# Designing a minibinder for ribosomal protein uL18c

The target is large ribosomal subunit protein uL18c from Phaeodactylum tricornutum.

Target sequence: MKFSQRTLLKLKNKNKKLRPNKYKKLKRETLRGRIKGTVERPRLSVYRSNENIYAQIIDDTNSKTLISCSTLDRSIKLVISTGRTCDASRLMGEKLAKLSLKKNITKIVFDRGPYLYHGRIKAVADGARAGGLQF

Starting binder: DDEIIEEFEDVLSMAMSLVARGKRSPDKARRIMRRFMKENEVSPELRRELWRKLEKALRRRSQ

Predicted complex (target, then binder):
């Protein structure tokens, strides 16, 4: 065998570090700076998958998710069965806004995460504003 | 019943949002809301009330 056990461990450690969730999170924070929500203006955080989009209203000072919503919600699927479209994302944003207003949350800070502010990400924001959230 | 009415209002609001934006026809909105009433097994009395709300919303947009 041409490789020492030390060399094999280095190669194994390289592969182990290629795509850790920890590395992805740190890279995101390094690139944009960290957006923080407060009690007065919680953070609207979005996660986009190929088939759906998810959002949370988060109080970062208390490390608490106040509200969550997604295109998988039954009420949204009755109106639009697919979560792939901007229309579905907008409806989810509208519903999220209604849920937030019921909890007396009117002001938020929008956190686009690692995504560009267009397409489905922008549609969530457009829906949230149309539903009455201020940001 | 209050939970069903509340969910109906949410679903109706979303369906009408799509109608207003030209993404759904009024007939499609009717089909969505009829399906809602079937899946929640609403009583005949509640169905009549909910249908009235739907038709009122559609009439307001056609004016």
């Amino acid at each position: 065998m041409k490789f020492s056990q030390r060399t094999l461990l280095k190669l194994k450690n390289k592969n182990k570090k290629l795509r850790p969730n920890k590395y992805k999170k740190l890279k995101r924070e390094t690139l944009r700076g960290r957006i923080k929500g407060t009690v007065e203006r919680p953070r609207l955080s979005v996660y986009r998958s190929n088939e759906n989009i998810y959002a949370q209203i988060i109080d970062d000072t208390n490390s608490k998710t106040l509200i969550s919503c997604s295109t998988l919600d039954r009420s949204i699927k009755l109106v639009i069965s697919t979560g792939r479209t901007c229309d579905a994302s907008r409806l989810m944003g509208e519903k999220l806004a209604k849920l937030s207003l019921k909890k007396n949350i009117t002001k938020i800070v929008f956190d686009r995460g690692p995504y560009l502010y267009h397409g489905r990400i922008k549609a969530v924001a457009d829906g949230a504003r149309a539903g009455g959230l201020q940001f | 019943d209050d939970e069903i009415i509340e969910e109906f209002e949410d679903v109706l609001s979303m369906a009408m949002s799509l109608v207003a934006r030209g993404k759904r026809s009024p007939d499609k909105a009717r089909r969505i809301m009829r399906r809602f009433m079937k899946e929640n097994e609403v009583s005949p009395e509640l169905r009549r009330e909910l249908w009235r709300k739907l038709e009122k919303a559609l009439r307001r947009r056609s004016q």

Every structure and binding effect described here is computed, and none is measured.

## The binder's first helix and the loop after it

After Glu6Tyr, Asp10Gln, Ser17Trp and Leu18Val, does the binder hold the target more or less avidly?

Prediction: far less avidly, it seems. In the starting design, our running best, Glu6 pairs with target Lys102, Ser17 hydrogen-bonds to target Glu94, and Leu18 rests on target Val79, Ile80 and Leu91. The mutant has no reliable bound model, so no single change can be blamed.

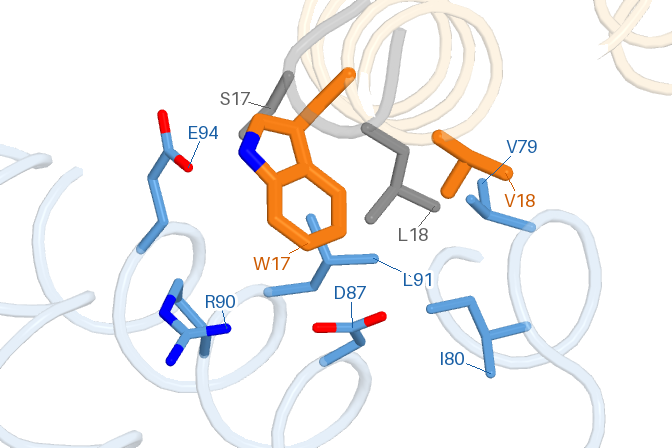
Leu18Val and Ser17Trp near target Val79, Leu91 and Glu94, with old side chains gray, new ones orange and target residues blue. In every panel, a dashed line is a polar contact in that particular model; the discussion ignores those that don't recur across predictions.

Should I expect Ser13Asn, Arg24Gln and Glu39Gln to boost binding?

Prediction: no, expect about the same. In the loop, Gln24 gives up arginine's hydrogen bond to the backbone of target Val79, which suggests that bond is dispensable. The other two positions only graze the target to begin with.

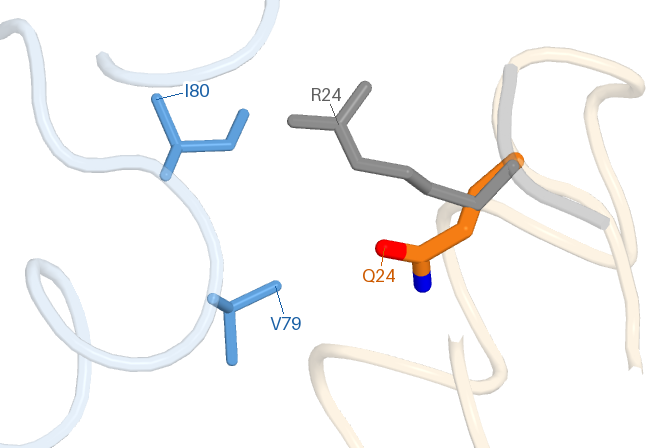
Arg24Gln beside target Val79 and Ile80.

How would Glu7Lys, Val11Leu, Arg21Tyr and Lys23Leu change the interaction?

Prediction: they would weaken it greatly, leaving no dependable pose. The changes remove the partners for Glu7's salt bridge to target Arg74 and for the bridges from Arg21 and Lys23 to target Asp87. Lysine at position 7 might also repel that arginine.

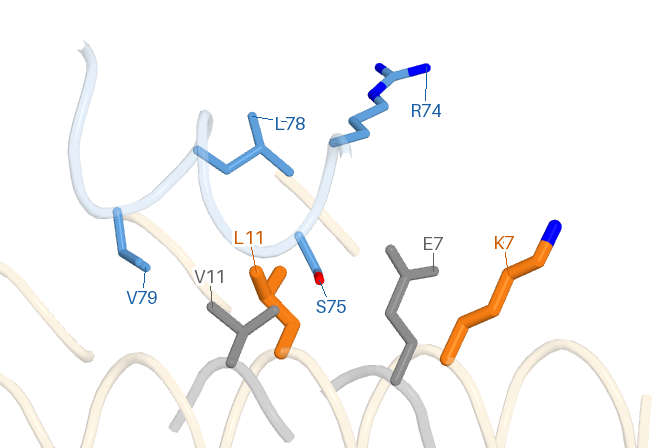
Val11Leu and Glu7Lys near target Arg74, Ser75 and Leu78.

How do Glu6Trp, Arg21Tyr, Arg35Phe and Phe36Met change affinity?

Prediction: they probably lower it sharply, and the placement becomes uncertain. Aromatic rings cannot replace the charges that Glu6 and Arg21 offer to target Lys102 and Asp87. The second-helix changes, beside target Leu78, may also contribute.

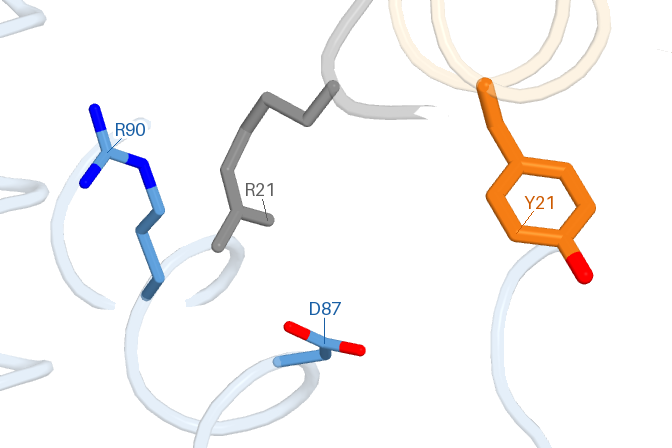
Arg21Tyr, laid onto the earlier pose, near target Asp87 and Arg90.

After Glu6Asp, Leu18Ile, Arg21Ala and Arg35Lys, is binding more or less avid?

Prediction: much less avid, with no convincing pose. Most of these changes are conservative, but alanine removes Arg21's charge and its packing against target Arg90. Isoleucine, branching close to the backbone, may also fit poorly against target Leu91.

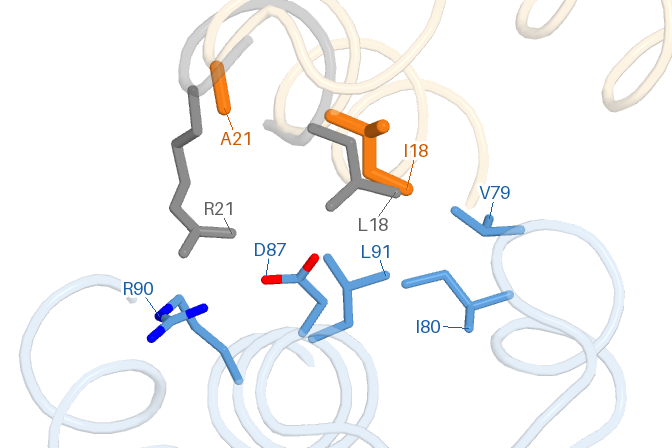
Leu18Ile and Arg21Ala near target Asp87, Arg90 and Leu91.

Should I expect a boost from Glu6Asn, Glu7Gln, Arg21Glu and Lys23Arg?

Prediction: no, expect a steep decline. Glu21 gains a salt bridge to target Arg90 but puts a negative charge beside target Asp87. Arg23 keeps its bridge to that aspartate while nearing the like-charged arginine. The neutral amides at positions 6 and 7 lose their salt bridges, so one new pair apparently cannot cover the losses.

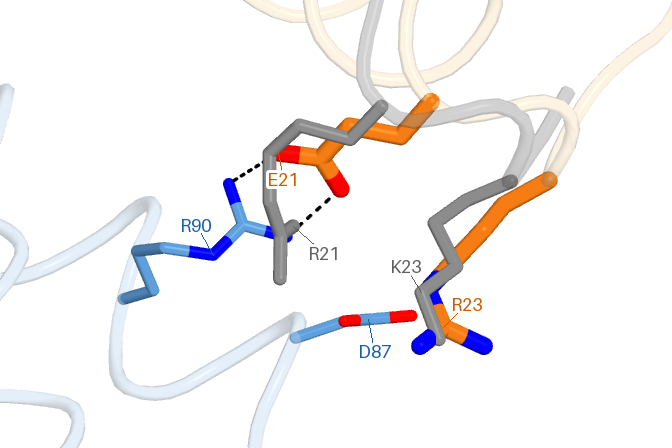
Arg21Glu and Lys23Arg beside target Asp87 and Arg90.

How would Glu7Gly, Leu18Trp and Glu39Gly affect the interaction?

Prediction: they would weaken it severely, and no trustworthy pose emerges. Glycine removes Glu7's bridge to target Arg74 and tends to loosen helices. Tryptophan may be too bulky for leucine's place against target Val79 and Leu91.

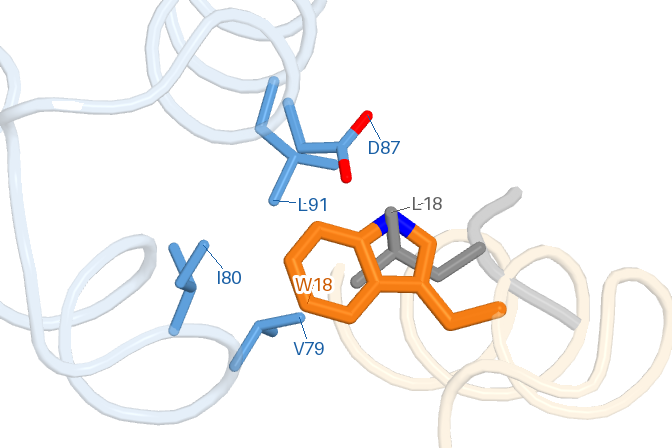
Leu18Trp near target Val79, Ile80 and Leu91.

What do Glu6Ile, Met14Glu and Leu18Phe do to affinity?

Prediction: they probably lower it greatly, with the binding position unresolved. Met14 lies against target Ser75, Ile76, Val79 and Leu91, a largely hydrophobic patch where burying a carboxylate should be costly. Enlarging Leu18 and removing Glu6's charge could add to that cost.

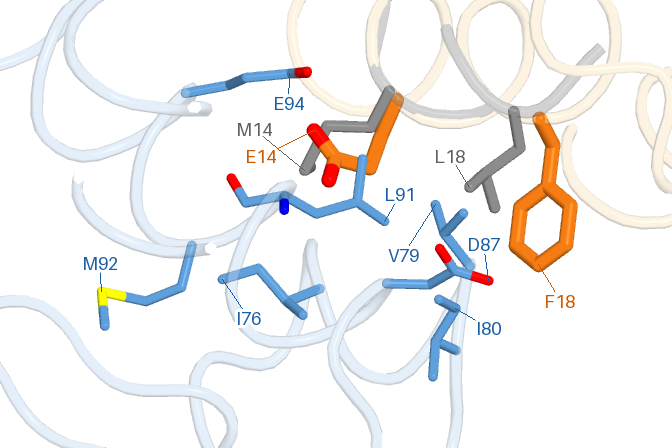
Met14Glu and Leu18Phe, laid onto the earlier pose, near target Ile76, Val79 and Leu91.

## The loop, the second helix and their neighbors

After Glu6Trp, Val11Ala, Arg21His and Asn40Leu, does the binder bind more or less avidly?

Prediction: less avidly, it seems. His21 still leans on target Arg90 but forms no bridge to target Asp87. Trp6 only brushes target Lys102, and Leu40 loses the hydrogen bond to target Arg74. New polar contacts from binder Asp10 evidently do not compensate.

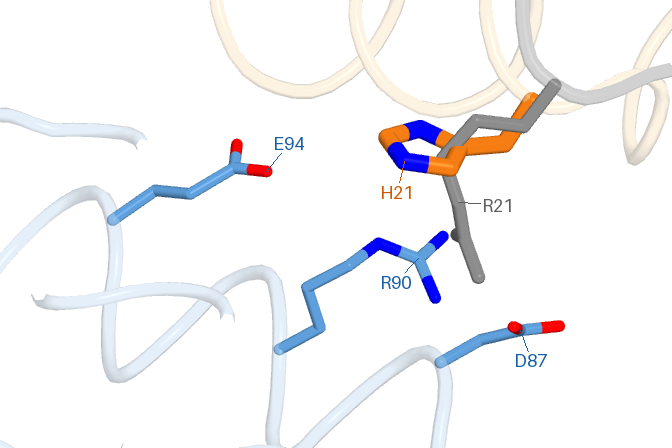
Arg21His near target Asp87, Arg90 and Glu94.

Should I expect Glu9Tyr, Arg21His, Arg35Tyr and Asn40Glu to boost binding?

Prediction: no, expect a decline. Glu40 makes a salt bridge with target Arg74, and Tyr35 maintains the packing on target Leu78. But His21 again lacks the bridge to target Asp87, a plausible cause shared with the previous mutant.

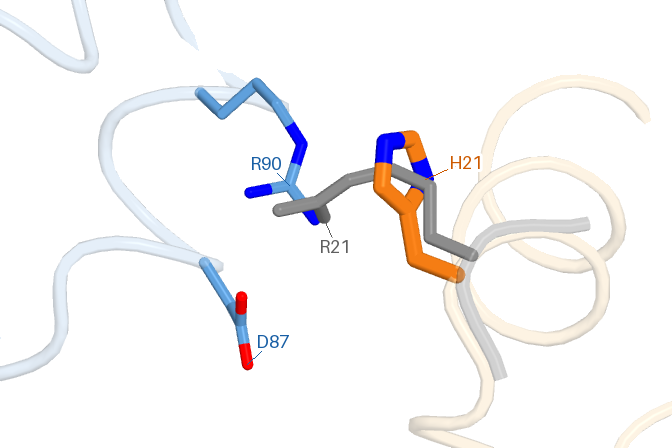
Arg21His beside target Asp87 and Arg90.

How would Arg24Tyr, Asn40Ser and Glu45Gly change the interaction?

Prediction: they would strengthen it, and this mutant becomes the running best. Tyr24 keeps the hydrogen bond to the backbone of target Val79 and adds packing against that valine, which binder Leu18 releases. Ser40 only skims target Arg74, and Gly45, in the third helix, makes no lasting contact. The ring is the likeliest contributor, though it is not tested alone.

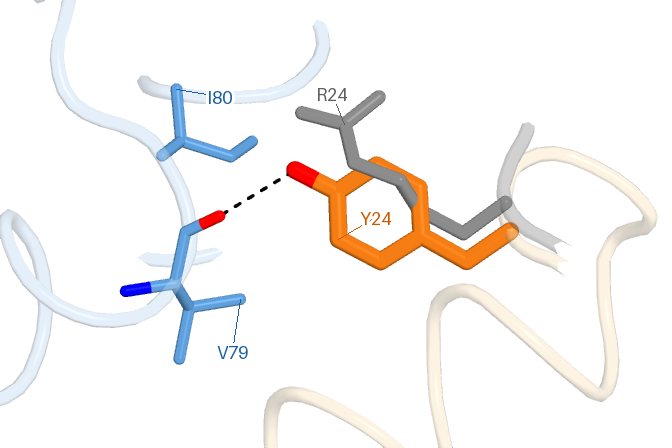
Arg24Tyr beside target Val79 and Ile80.

How do Glu6Leu, Glu9Arg, Lys23Ser and Glu39Gln change affinity?

Prediction: they probably lower it. Ser23 trades lysine's salt bridge to target Asp87 for a hydrogen bond. Leu6 leaves target Lys102, and binder Asp10 loses a bridge to target Lys98. Hydrogen bonds gained elsewhere seem a poor exchange for these charge pairs.

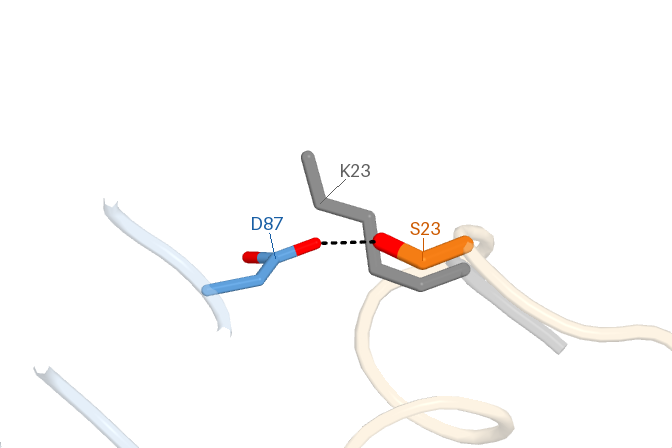
Lys23Ser beside target Asp87.

## The hydrophobic center and its charged rim

After Glu9Asp, Ser13Met, Met14Leu and Lys56Arg, is binding more or less avid?

Prediction: more avid, it seems, and all these changes join the running best. On the first helix, Met13 packs against target Lys98, which serine hardly reached. Leu14 retains methionine's contacts, and binder Ala15 now meets target Val79. Asp9 stays marginal and Arg56 has no steady contact, so improved packing is a reasonable inference.

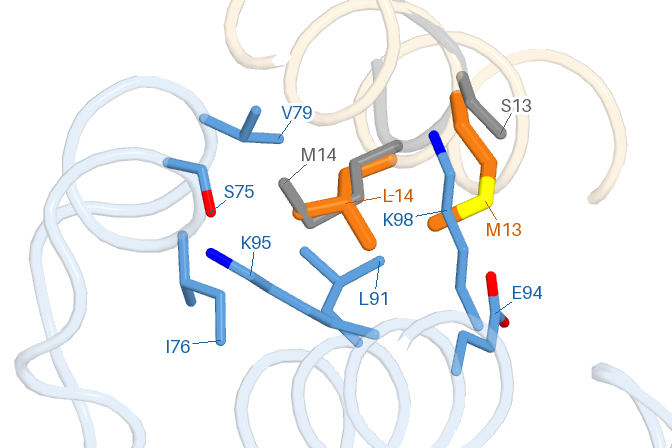
Met14Leu and Ser13Met near target Ile76, Val79, Leu91 and Lys98.

Should I expect a boost from Glu7Ser, Leu14Gln, Arg35Lys and Glu39Ala?

Prediction: no, expect a decline. Gln14 hydrogen-bonds to the backbone of target Leu91 but lets go of target Ser75 and Ile76, consistent with a preference for nonpolar side chains here. Target Arg74 also loses both its bridge from Glu7 and a hydrogen bond that Ser40 makes in the running best.

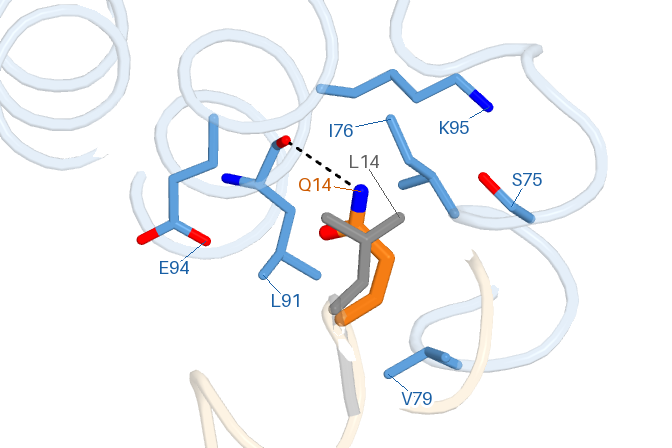
Leu14Gln near target Ser75, Ile76, Val79 and Leu91.

How would Glu6Arg, Glu7Phe, Val11His and Tyr24Ile alter the interaction?

Prediction: they would weaken it drastically, with no credible pose. The acids facing target Lys102 and Arg74 disappear, and Arg6 may repel the lysine. Val11's fit against target Ser75 and Leu78 and Tyr24's against target Val79 may suffer too.

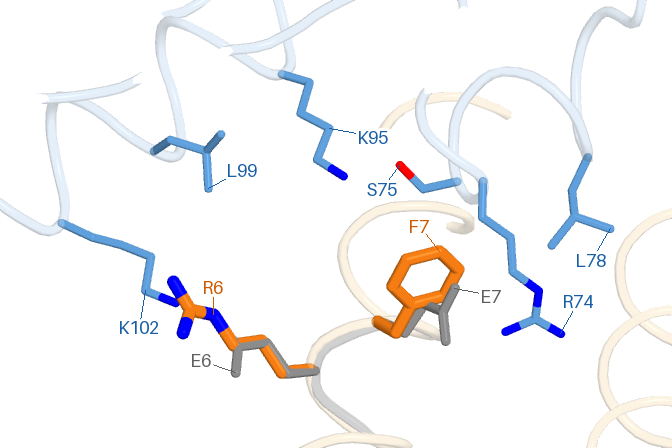
Glu7Phe and Glu6Arg, laid onto the earlier pose, near target Arg74 and Lys102.

How do Leu18Met, Ser40Glu and Glu41Arg change affinity?

Prediction: they probably leave it about unchanged, so the running best stands. Flexible Met18 preserves leucine's packing on target Asp87 and Leu91. Binder Glu40 and Glu39 both form bridges to target Arg74, yet the added pairs bring no evident net gain.

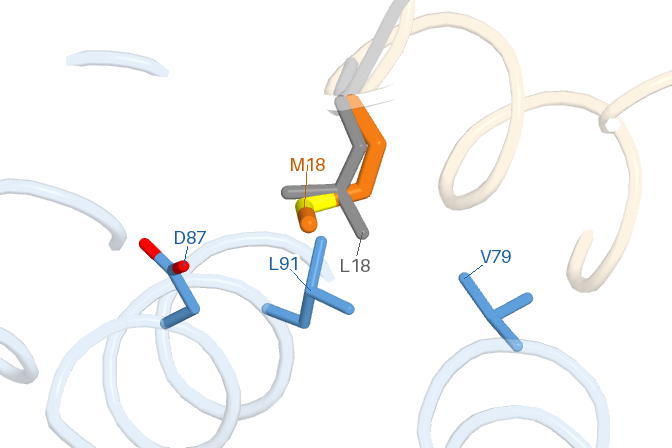
Leu18Met near target Val79, Asp87 and Leu91.

After Glu7Ile, Asp9Ser, Ile32Leu and Glu39Phe, does the binder bind more or less avidly?

Prediction: less avidly, it seems. Ile7 still lies against target Arg74 but cannot form a salt bridge, suggesting that charge matters here. Ser9 gains a hydrogen bond to target Lys98, and Leu32, on the second helix, stays against target Val79.

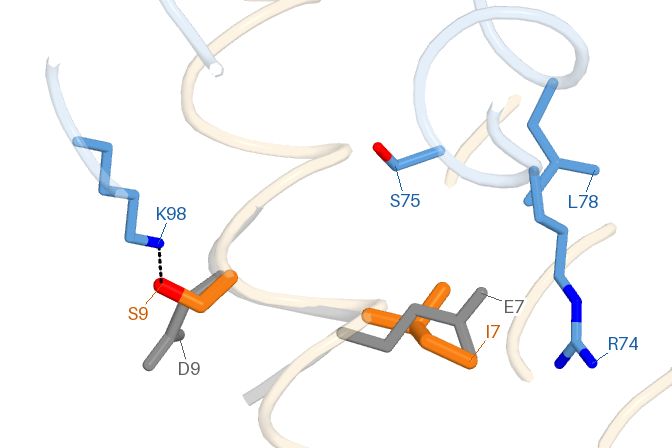
Glu7Ile and Asp9Ser near target Arg74 and Lys98.

Should I expect Asp2Gln, Met33Leu and Glu41Arg to boost binding?

Prediction: no, expect little change, and the running best is kept. None of these positions touches the target steadily. Binder Glu6 loses its bridge to target Lys102 without apparent penalty, so that pair may not be essential.

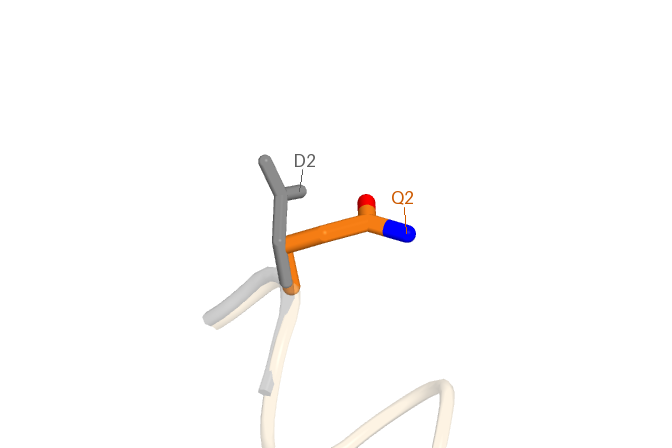
Asp2Gln, with no target residue close enough to be drawn.

How would Leu14Arg, Lys23Met and Phe36Thr change the interaction?

Prediction: they would weaken it greatly. Arg14 leaves target Ser75 and Ile76 and reaches toward target Glu94 and Lys95 without forming a salt bridge. Met23 touches target Asp87 but cannot pair with its charge. Thr36's packing on target Leu78 apparently falls well short of offsetting these losses.

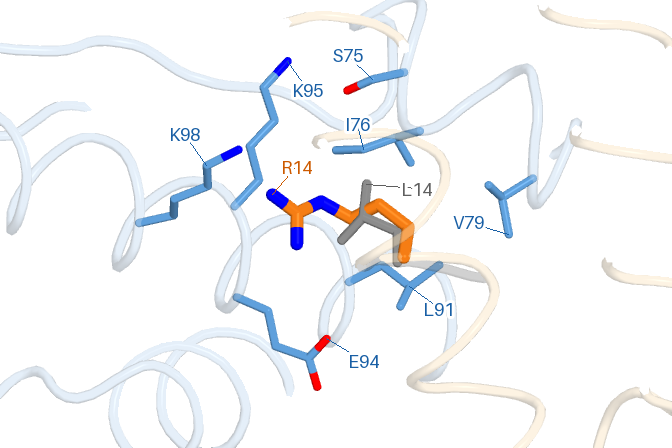
Leu14Arg near target Ile76, Val79, Leu91, Glu94 and Lys95.

## What the target asks of a binder

The best design carries Glu9Asp, Ser13Met, Met14Leu, Arg24Tyr, Asn40Ser, Glu45Gly and Lys56Arg. It is predicted to bind far better than the start, with a confidently modelled interface.

Final binder: DDEIIEEFDDVLMLAMSLVARGKYSPDKARRIMRRFMKESEVSPGLRRELWRKLERALRRRSQ

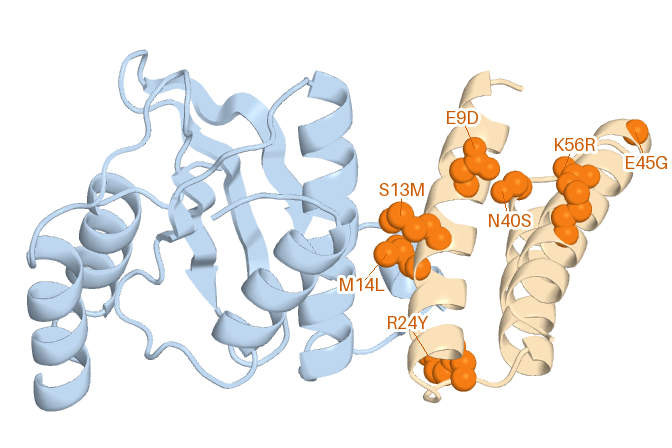
The final complex, with the target pale blue, the binder pale orange and side chains that differ from the start as orange spheres.

Because changes come in groups, each preference is an inference. At the center, the predictions favor leucine or methionine at binder positions 14 and 18, covering the patch around target Ile76, Val79 and Leu91. They also favor Tyr24 against target Val79 and Met13 along target Lys98.

Around the rim, they favor complementary charges: binder Glu7 for target Arg74, and binder Arg21 and Lys23 for target Asp87. Binder Asp10 and Glu6 suit target Lys98 and Lys102, though the Glu6 pair is less certain.

The predictions argue against polar or charged side chains at binder position 14, aromatic or beta-branched ones at 18, and neutralizing or reversing the charges at 7, 21 and 23.